# Substitutions in a minibinder against an ArsR family transcriptional regulator

The target was a bacterial ArsR family transcriptional regulator.

Target sequence: MNPLLEAIFGNRTAAWVLLFLQSYGEGHALRIAKTFGLGLNMTQRQLKRLEEAGVLISRRVGNVRLFSFNERNPTVRNLQPFLEAELSSLPEETQQQYFRQRQRPRQTGKPLVIHG

Starting minibinder sequence: SREEVARGTRKTVEAIYESLEEKGAPDGAKSLKEFFLNQVENAKSKEQLLKNLEALMNFLKGQGFNKAYEAVKELYEVVSQ

This is the structural model for those sequences.
């Protein structure tokens, strides 16, 4: 069994969390939950589960815990191009509704922490 | 070649379920299928579709989903014609 695959594909909240982080680079639980209209507790559980599985890393920034991809994990490096393909293939309505950052010329889903 | 693409798409879905079931991750097969179908159905160009399929092939190969990888590779070859 591959516990990382269970964390990544096991539920729809996990899928939205991953798409958020691919699109915006990093995020905390409340922002992610509000963006997609998800339950905050479920979003926190998926973030924790993904971190425990080695998919995400986190750090404390002020009063929030900020999550991003663990790019030292080879599975994550293969996952990110696949997630980018998914984001680019979403219906225009969905991209406009949830992923407006992709229409700005600034950030394209890489975590800022990987450059630091 | 639309029929070839449709056949390759169906073959890939079957292979996704077989591969994830063999690896003990059957719950993930539905999500992976949905991602794949979205990427095929909503690709805006042949170039975009080939990029999508390449990214999927690399992920599947990295995870050892050999049947799914081979099905996507066949679909890639059909699309690249």
């Amino acid at each position: 069994m591959n516990p990382l695959l269970e964390a990544i594909f096991g539920n729809r909240t996990a899928a939205w969390v991953l798409l958020f982080l691919q699109s915006y680079g990093e995020g905390h639980a409340l922002r992610i939950a509000k963006t997609f209209g998800l339950g905050l507790n479920m979003t926190q559980r998926q973030l924790k589960r993904l971190e425990e599985a080695g998919v995400l890393i986190s750090r404390r920034v002020g009063n929030v815990r900020l999550f991003s991809f663990n790019e030292r994990n080879p599975t994550v490096r293969n996952l990110q191009p696949f997630l980018e393909a998914e984001l680019s293939s979403l219906p225009e309505e969905t991209q406009q509704q949830y992923f407006r950052q992709r229409q700005r010329p600034r950030q394209t889903g890489k975590p800022l922490v990987i450059h630091g | 070649s639309r029929e070839e693409v449709a056949r390759g798409t169906r073959k890939t879905v079957e292979a996704i379920y077989e591969s994830l079931e063999e690896k003990g991750a059957p719950d993930g097969a539905k999500s992976l299928k949905e991602f794949f179908l979205n990427q095929v159905e909503n690709a805006k160009s042949k170039e975009q579709l080939l990029k999508n399929l390449e990214a999927l092939m690399n992920f599947l190969k990295g995870q050892g989903f050999n049947k799914a990888y081979e099905a996507v590779k066949e679909l890639y070859e059909v699309v690249s014609q």

All structures and binding changes described here were predicted computationally, and none was measured.

## Binder helix 2

The first trial, N42M, lowered computed binding. In the binder's helix 2, Asn42 had rested against target Ser89 and hydrogen-bonded to its backbone. With methionine, the binder could not be placed reliably. Methionine lacks the amide group, so losing that bond may have been the cost. The starting sequence remained the working design.

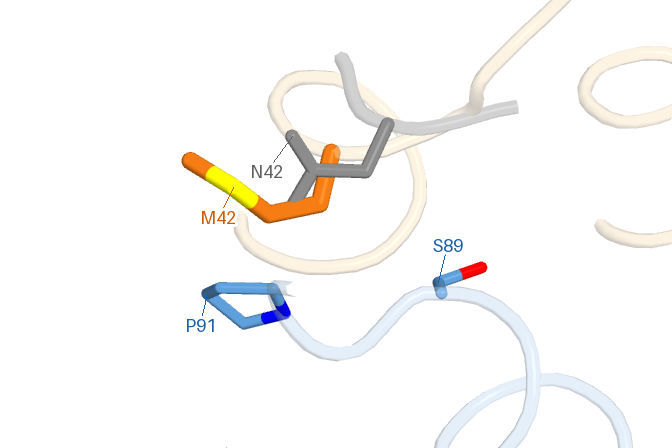
N42M beside target Ser89 and Pro91, with the old side chain gray, the new one orange and target residues blue. These views use one predicted model apiece and draw its polar contacts as dashes; only those that persist from model to model count as bonds in the text.

Q39S was predicted to bind far more weakly. The binder's Gln39 had touched target Phe82, Ala85, Glu86 and Ser89, with hydrogen bonds to Glu86 and the Phe82 backbone. The variant gave no dependable structure, but serine was probably too short to cover this surface.

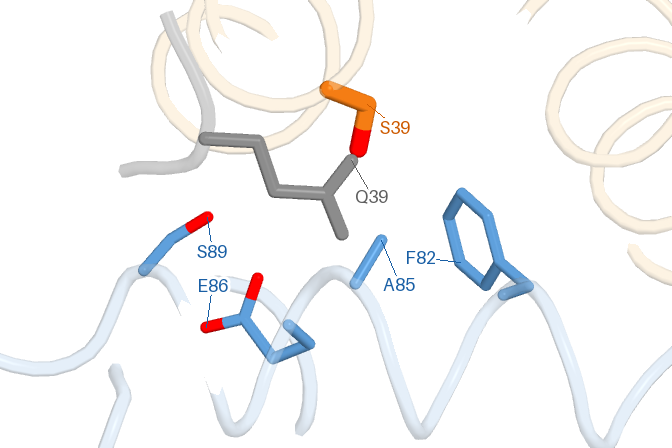
Q39S with target Phe82, Ala85, Glu86 and Ser89.

With F35Y, computed binding fell sharply. The binder's Phe35 had sat among target Ala15, Phe82 and Glu86, whereas the variant's placement was uncertain. Tyrosine adds only a hydroxyl, which suggested little tolerance here for extra bulk or polarity.

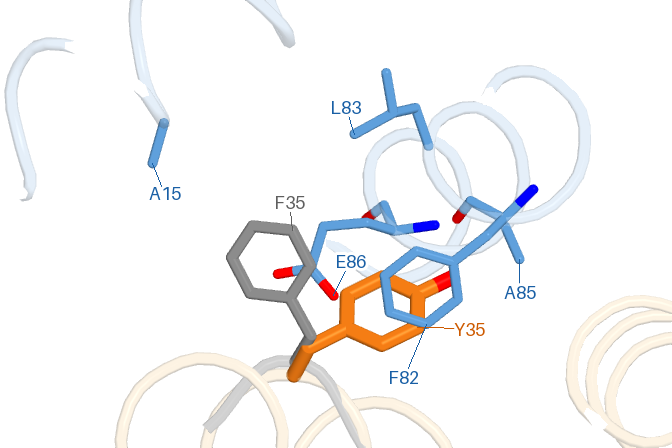
F35Y, overlaid on the earlier design's pose, with target Ala15, Phe82, Leu83, Ala85 and Glu86.

## Binder helix 3

A55L was computed to be strongly unfavorable. The binder's Ala55 had lain against target Pro81, and no clear binding arrangement emerged with leucine. Alanine lets helices approach closely, so the larger side chain may have held them apart.

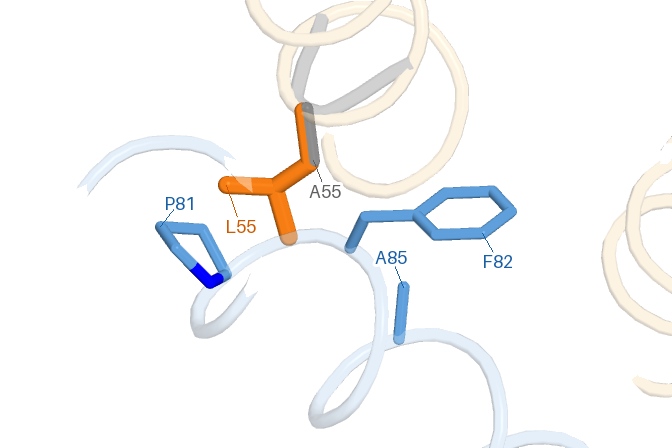
A55L, overlaid on the earlier design's pose, with target Pro81, Phe82 and Ala85.

Computed binding also dropped steeply with N58L. The binder's Asn58 had only grazed target Asn78, and the variant could not be positioned with confidence. So faint a contact did not explain so large a loss.

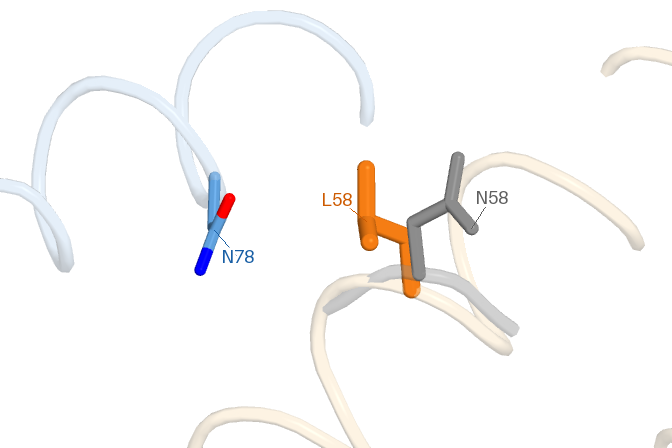
N58L near target Asn78.

The next variant, L56M, was predicted to bind much more weakly. The binder's Leu56 had pressed against target Phe82, while methionine left the complex poorly defined. Both side chains are hydrophobic, so leucine's branched shape may have mattered against the ring.

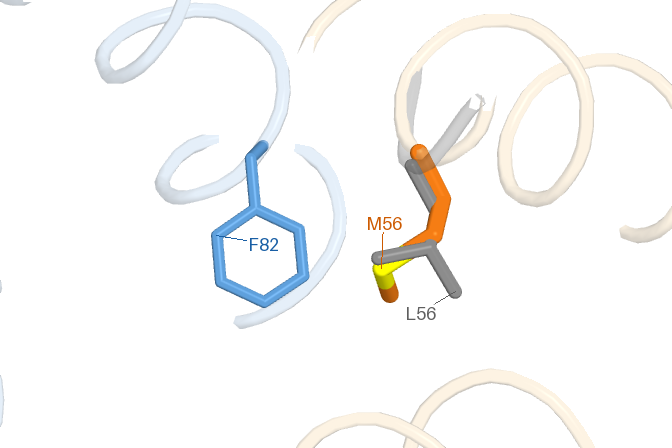
L56M, overlaid on the earlier design's pose, with target Phe82.

## The target's N-terminal region and Phe82

K23R sent computed binding down. In binder helix 1, Lys23 had brushed target Met1 and Asn2, and arginine kept only a marginal contact with Met1. The charge was unchanged, and these light contacts offered no clear explanation.

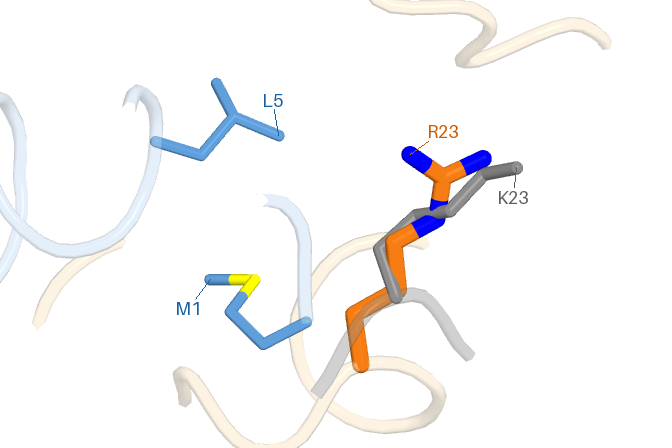
K23R, with the old binder overlaid on the new pose, near target Met1 and Leu5.

The double substitution L32A/Q63R was computed to be highly unfavorable, leaving the working design unchanged. The binder's Leu32, in helix 2, had bridged target Phe9 and Phe82. Its Gln63, in helix 3, had touched target Leu5 and hydrogen-bonded to Thr75. No trustworthy complex was obtained for the variant. Alanine may have left a cavity, or arginine may have fitted poorly, but the effects could not be separated.

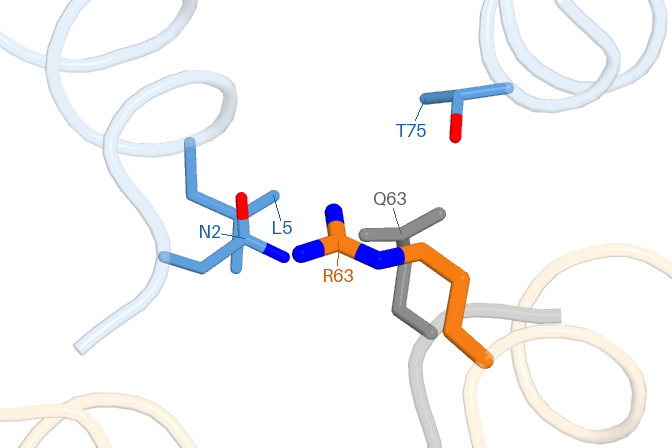
Q63R, overlaid on the earlier design's pose, with target Asn2, Leu5 and Thr75.

The double substitution F35M/Q63A raised computed binding and became the working design. The binder's Met35 kept the contacts with target Phe82 and Glu86 but gave up Ala15. Its Ala63 still touched target Leu5, without the bond to Thr75. Elsewhere, binder Asn38 no longer leaned on target Glu86, and binder Gln39 lost its bond to the Phe82 backbone. The shorter list of contacts did not explain the gain. Flexible methionine may have fitted better than a rigid ring, though this trial alone could credit neither substitution.

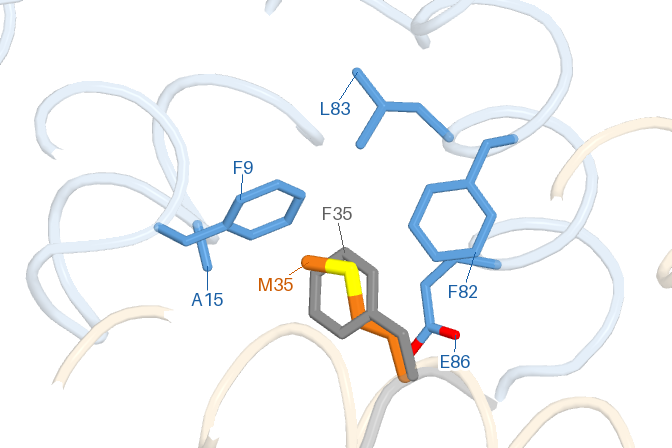
F35M with target Phe9, Ala15, Phe82, Leu83 and Glu86.

## The contact face of binder helix 2

S31N left computed binding about the same and was not kept. Binder Ser31 only skimmed target Phe9 in the working design, whereas asparagine hydrogen-bonded to the backbone of target Asn11. Binder Gln39 also regained its bond to the target's Phe82 backbone. Such bonds replace ones made with water, which may be why they brought no clear benefit.

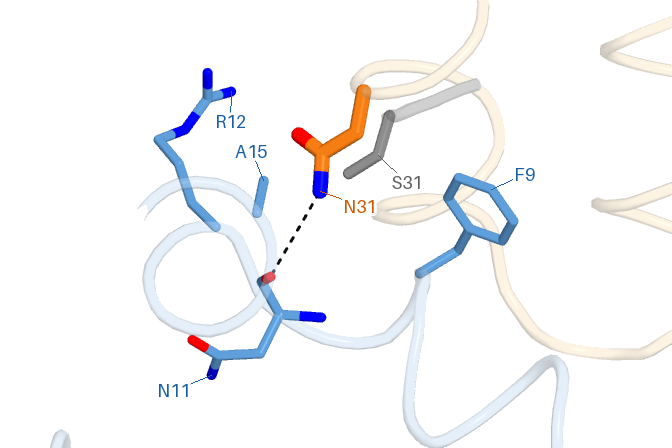
S31N with target Phe9, Asn11, Arg12 and Ala15.

M35Y was predicted to weaken binding greatly. The binder's Met35 had nestled against target Phe82 and Glu86, and tyrosine again left the binding arrangement unresolved. The same result in two backgrounds suggested that the site was poorly suited to a large ring with a polar tip.

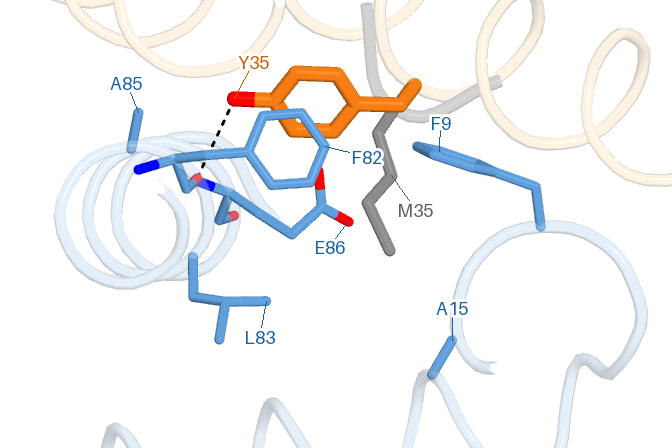
M35Y with target Phe9, Ala15, Phe82, Leu83, Ala85 and Glu86.

Computed binding went up with Q39L, which joined the working design. Like glutamine, binder Leu39 contacted target Phe82, Ala85 and Glu86, although it lost Ser89 and the hydrogen bond to Glu86. Nearby, binder Asn38 gained a bond to the target's Glu86 backbone, binder Phe59 reached target Phe82, and binder Asn52 lost touch with target Ala85. Read alongside Q39S, this suggested that position 39 needed enough bulk to cover a largely nonpolar patch more than it needed hydrogen bonds.

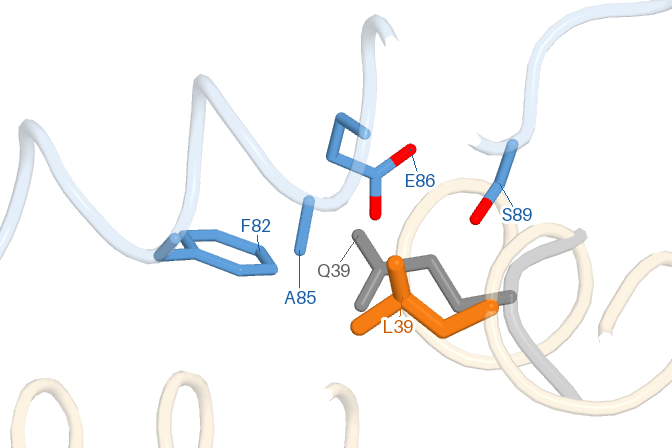
Q39L with target Phe82, Ala85, Glu86 and Ser89.

M35F was computed to be very unfavorable, so methionine stayed. Binder Met35 by now touched target Phe9 as well as Phe82 and Glu86, and phenylalanine traded Phe9 for Ala15. Binder Asn38 also lost its contact with target Ser89 and its bond to the Glu86 backbone, as though the ring had displaced its neighbors. This trial isolated position 35 and supported a real contribution from methionine, while the effect of Q63A alone remained unknown.

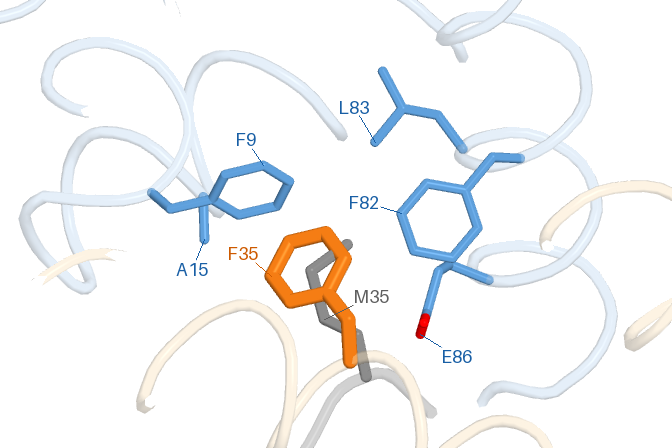
M35F with target Phe9, Ala15, Phe82, Leu83 and Glu86.

The S31I variant was predicted to bind more tightly and was carried forward. In the preceding working design, binder Ser31 had touched target Phe9 and hydrogen-bonded to its backbone. Isoleucine gave up that bond but spread across target Phe9, Asn11 and Arg12. Since the similarly sized asparagine had made little difference, added nonpolar surface was the likelier source of the gain.

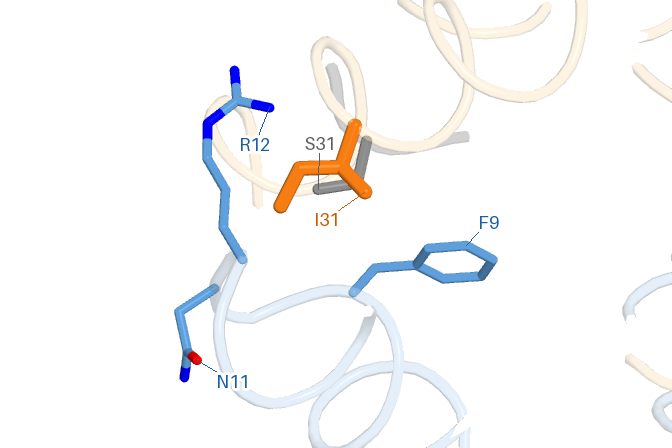
S31I with target Phe9, Asn11 and Arg12.

N38Y brought a large fall in computed binding and was dropped. Binder Asn38 had hydrogen-bonded to both the backbone and side chain of target Glu86 while touching Ser89. Tyrosine lay against target Ser89, Leu90 and Pro91 but made neither bond, and binder Asn42 lost its bond to the Ser89 backbone. The wider contact apparently could not make up for this polar network.

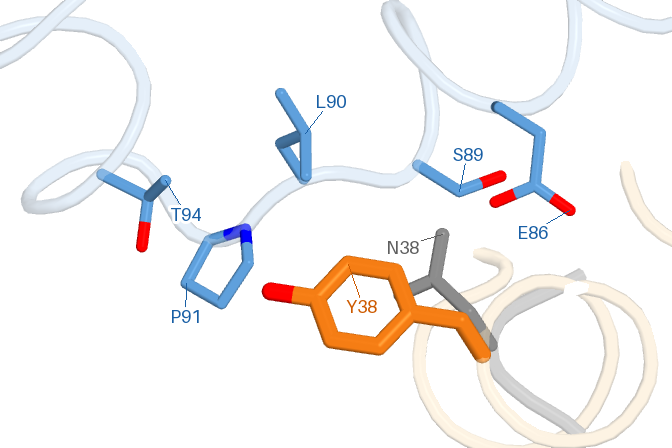
N38Y with target Glu86, Ser89, Leu90, Pro91 and Thr94.

## The binder loops beside target Leu5

F65M was computed to be favorable and entered the working design. This binder loop position touched target Leu5 both before and after, while binder Ala25, in another loop, gained contacts with target Leu5 and Glu6. The slimmer, more flexible methionine may have let the target's first helix settle closer.

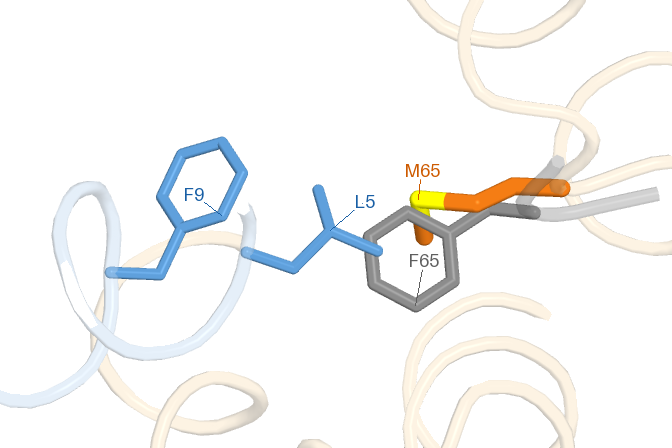
F65M with target Leu5 and Phe9.

## The whole interface

The best design carried S31I/F35M/Q39L/Q63A/F65M. It was predicted to bind far more tightly than the starting sequence, with a confidently modelled interface.

Final minibinder sequence: SREEVARGTRKTVEAIYESLEEKGAPDGAKILKEMFLNLVENAKSKEQLLKNLEALMNFLKGAGMNKAYEAVKELYEVVSQ

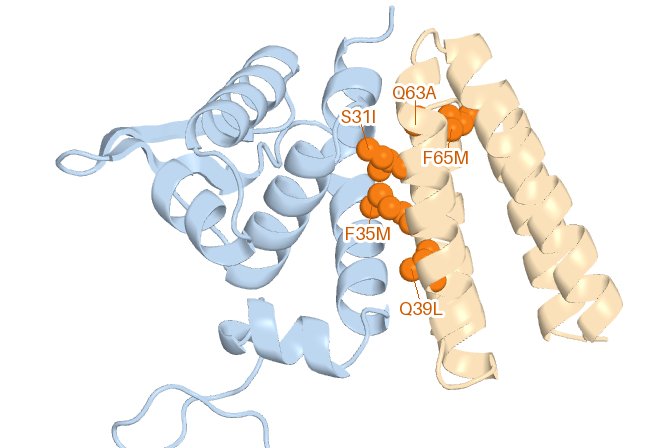
The final complex, with the target pale blue, the binder pale orange and side chains that differ from the start as orange spheres.

Overall, the predictions favored a closely fitted hydrophobic surface around target Phe9 and Phe82. On the binder, this meant isoleucine at 31, flexible methionine at 35 and leucine at 39 and 56. Binder Leu32 and Phe59 also touched both rings, though neither was tested alone. Small alanine was preferred at binder position 55, opposite target Pro81, and methionine at 65, beside target Leu5. At the polar edge formed by target Glu86 and Ser89, the predictions favored hydrogen-bonding asparagines at binder positions 38 and 42.

They disfavored aromatic rings at 35, a short polar side chain at 39, added bulk at 55, methionine at 56 and larger, less polar replacements for Asn38 or Asn42. Binder Lys23 and Asn58 were also preferred to the substitutions tried, for reasons their contacts did not reveal.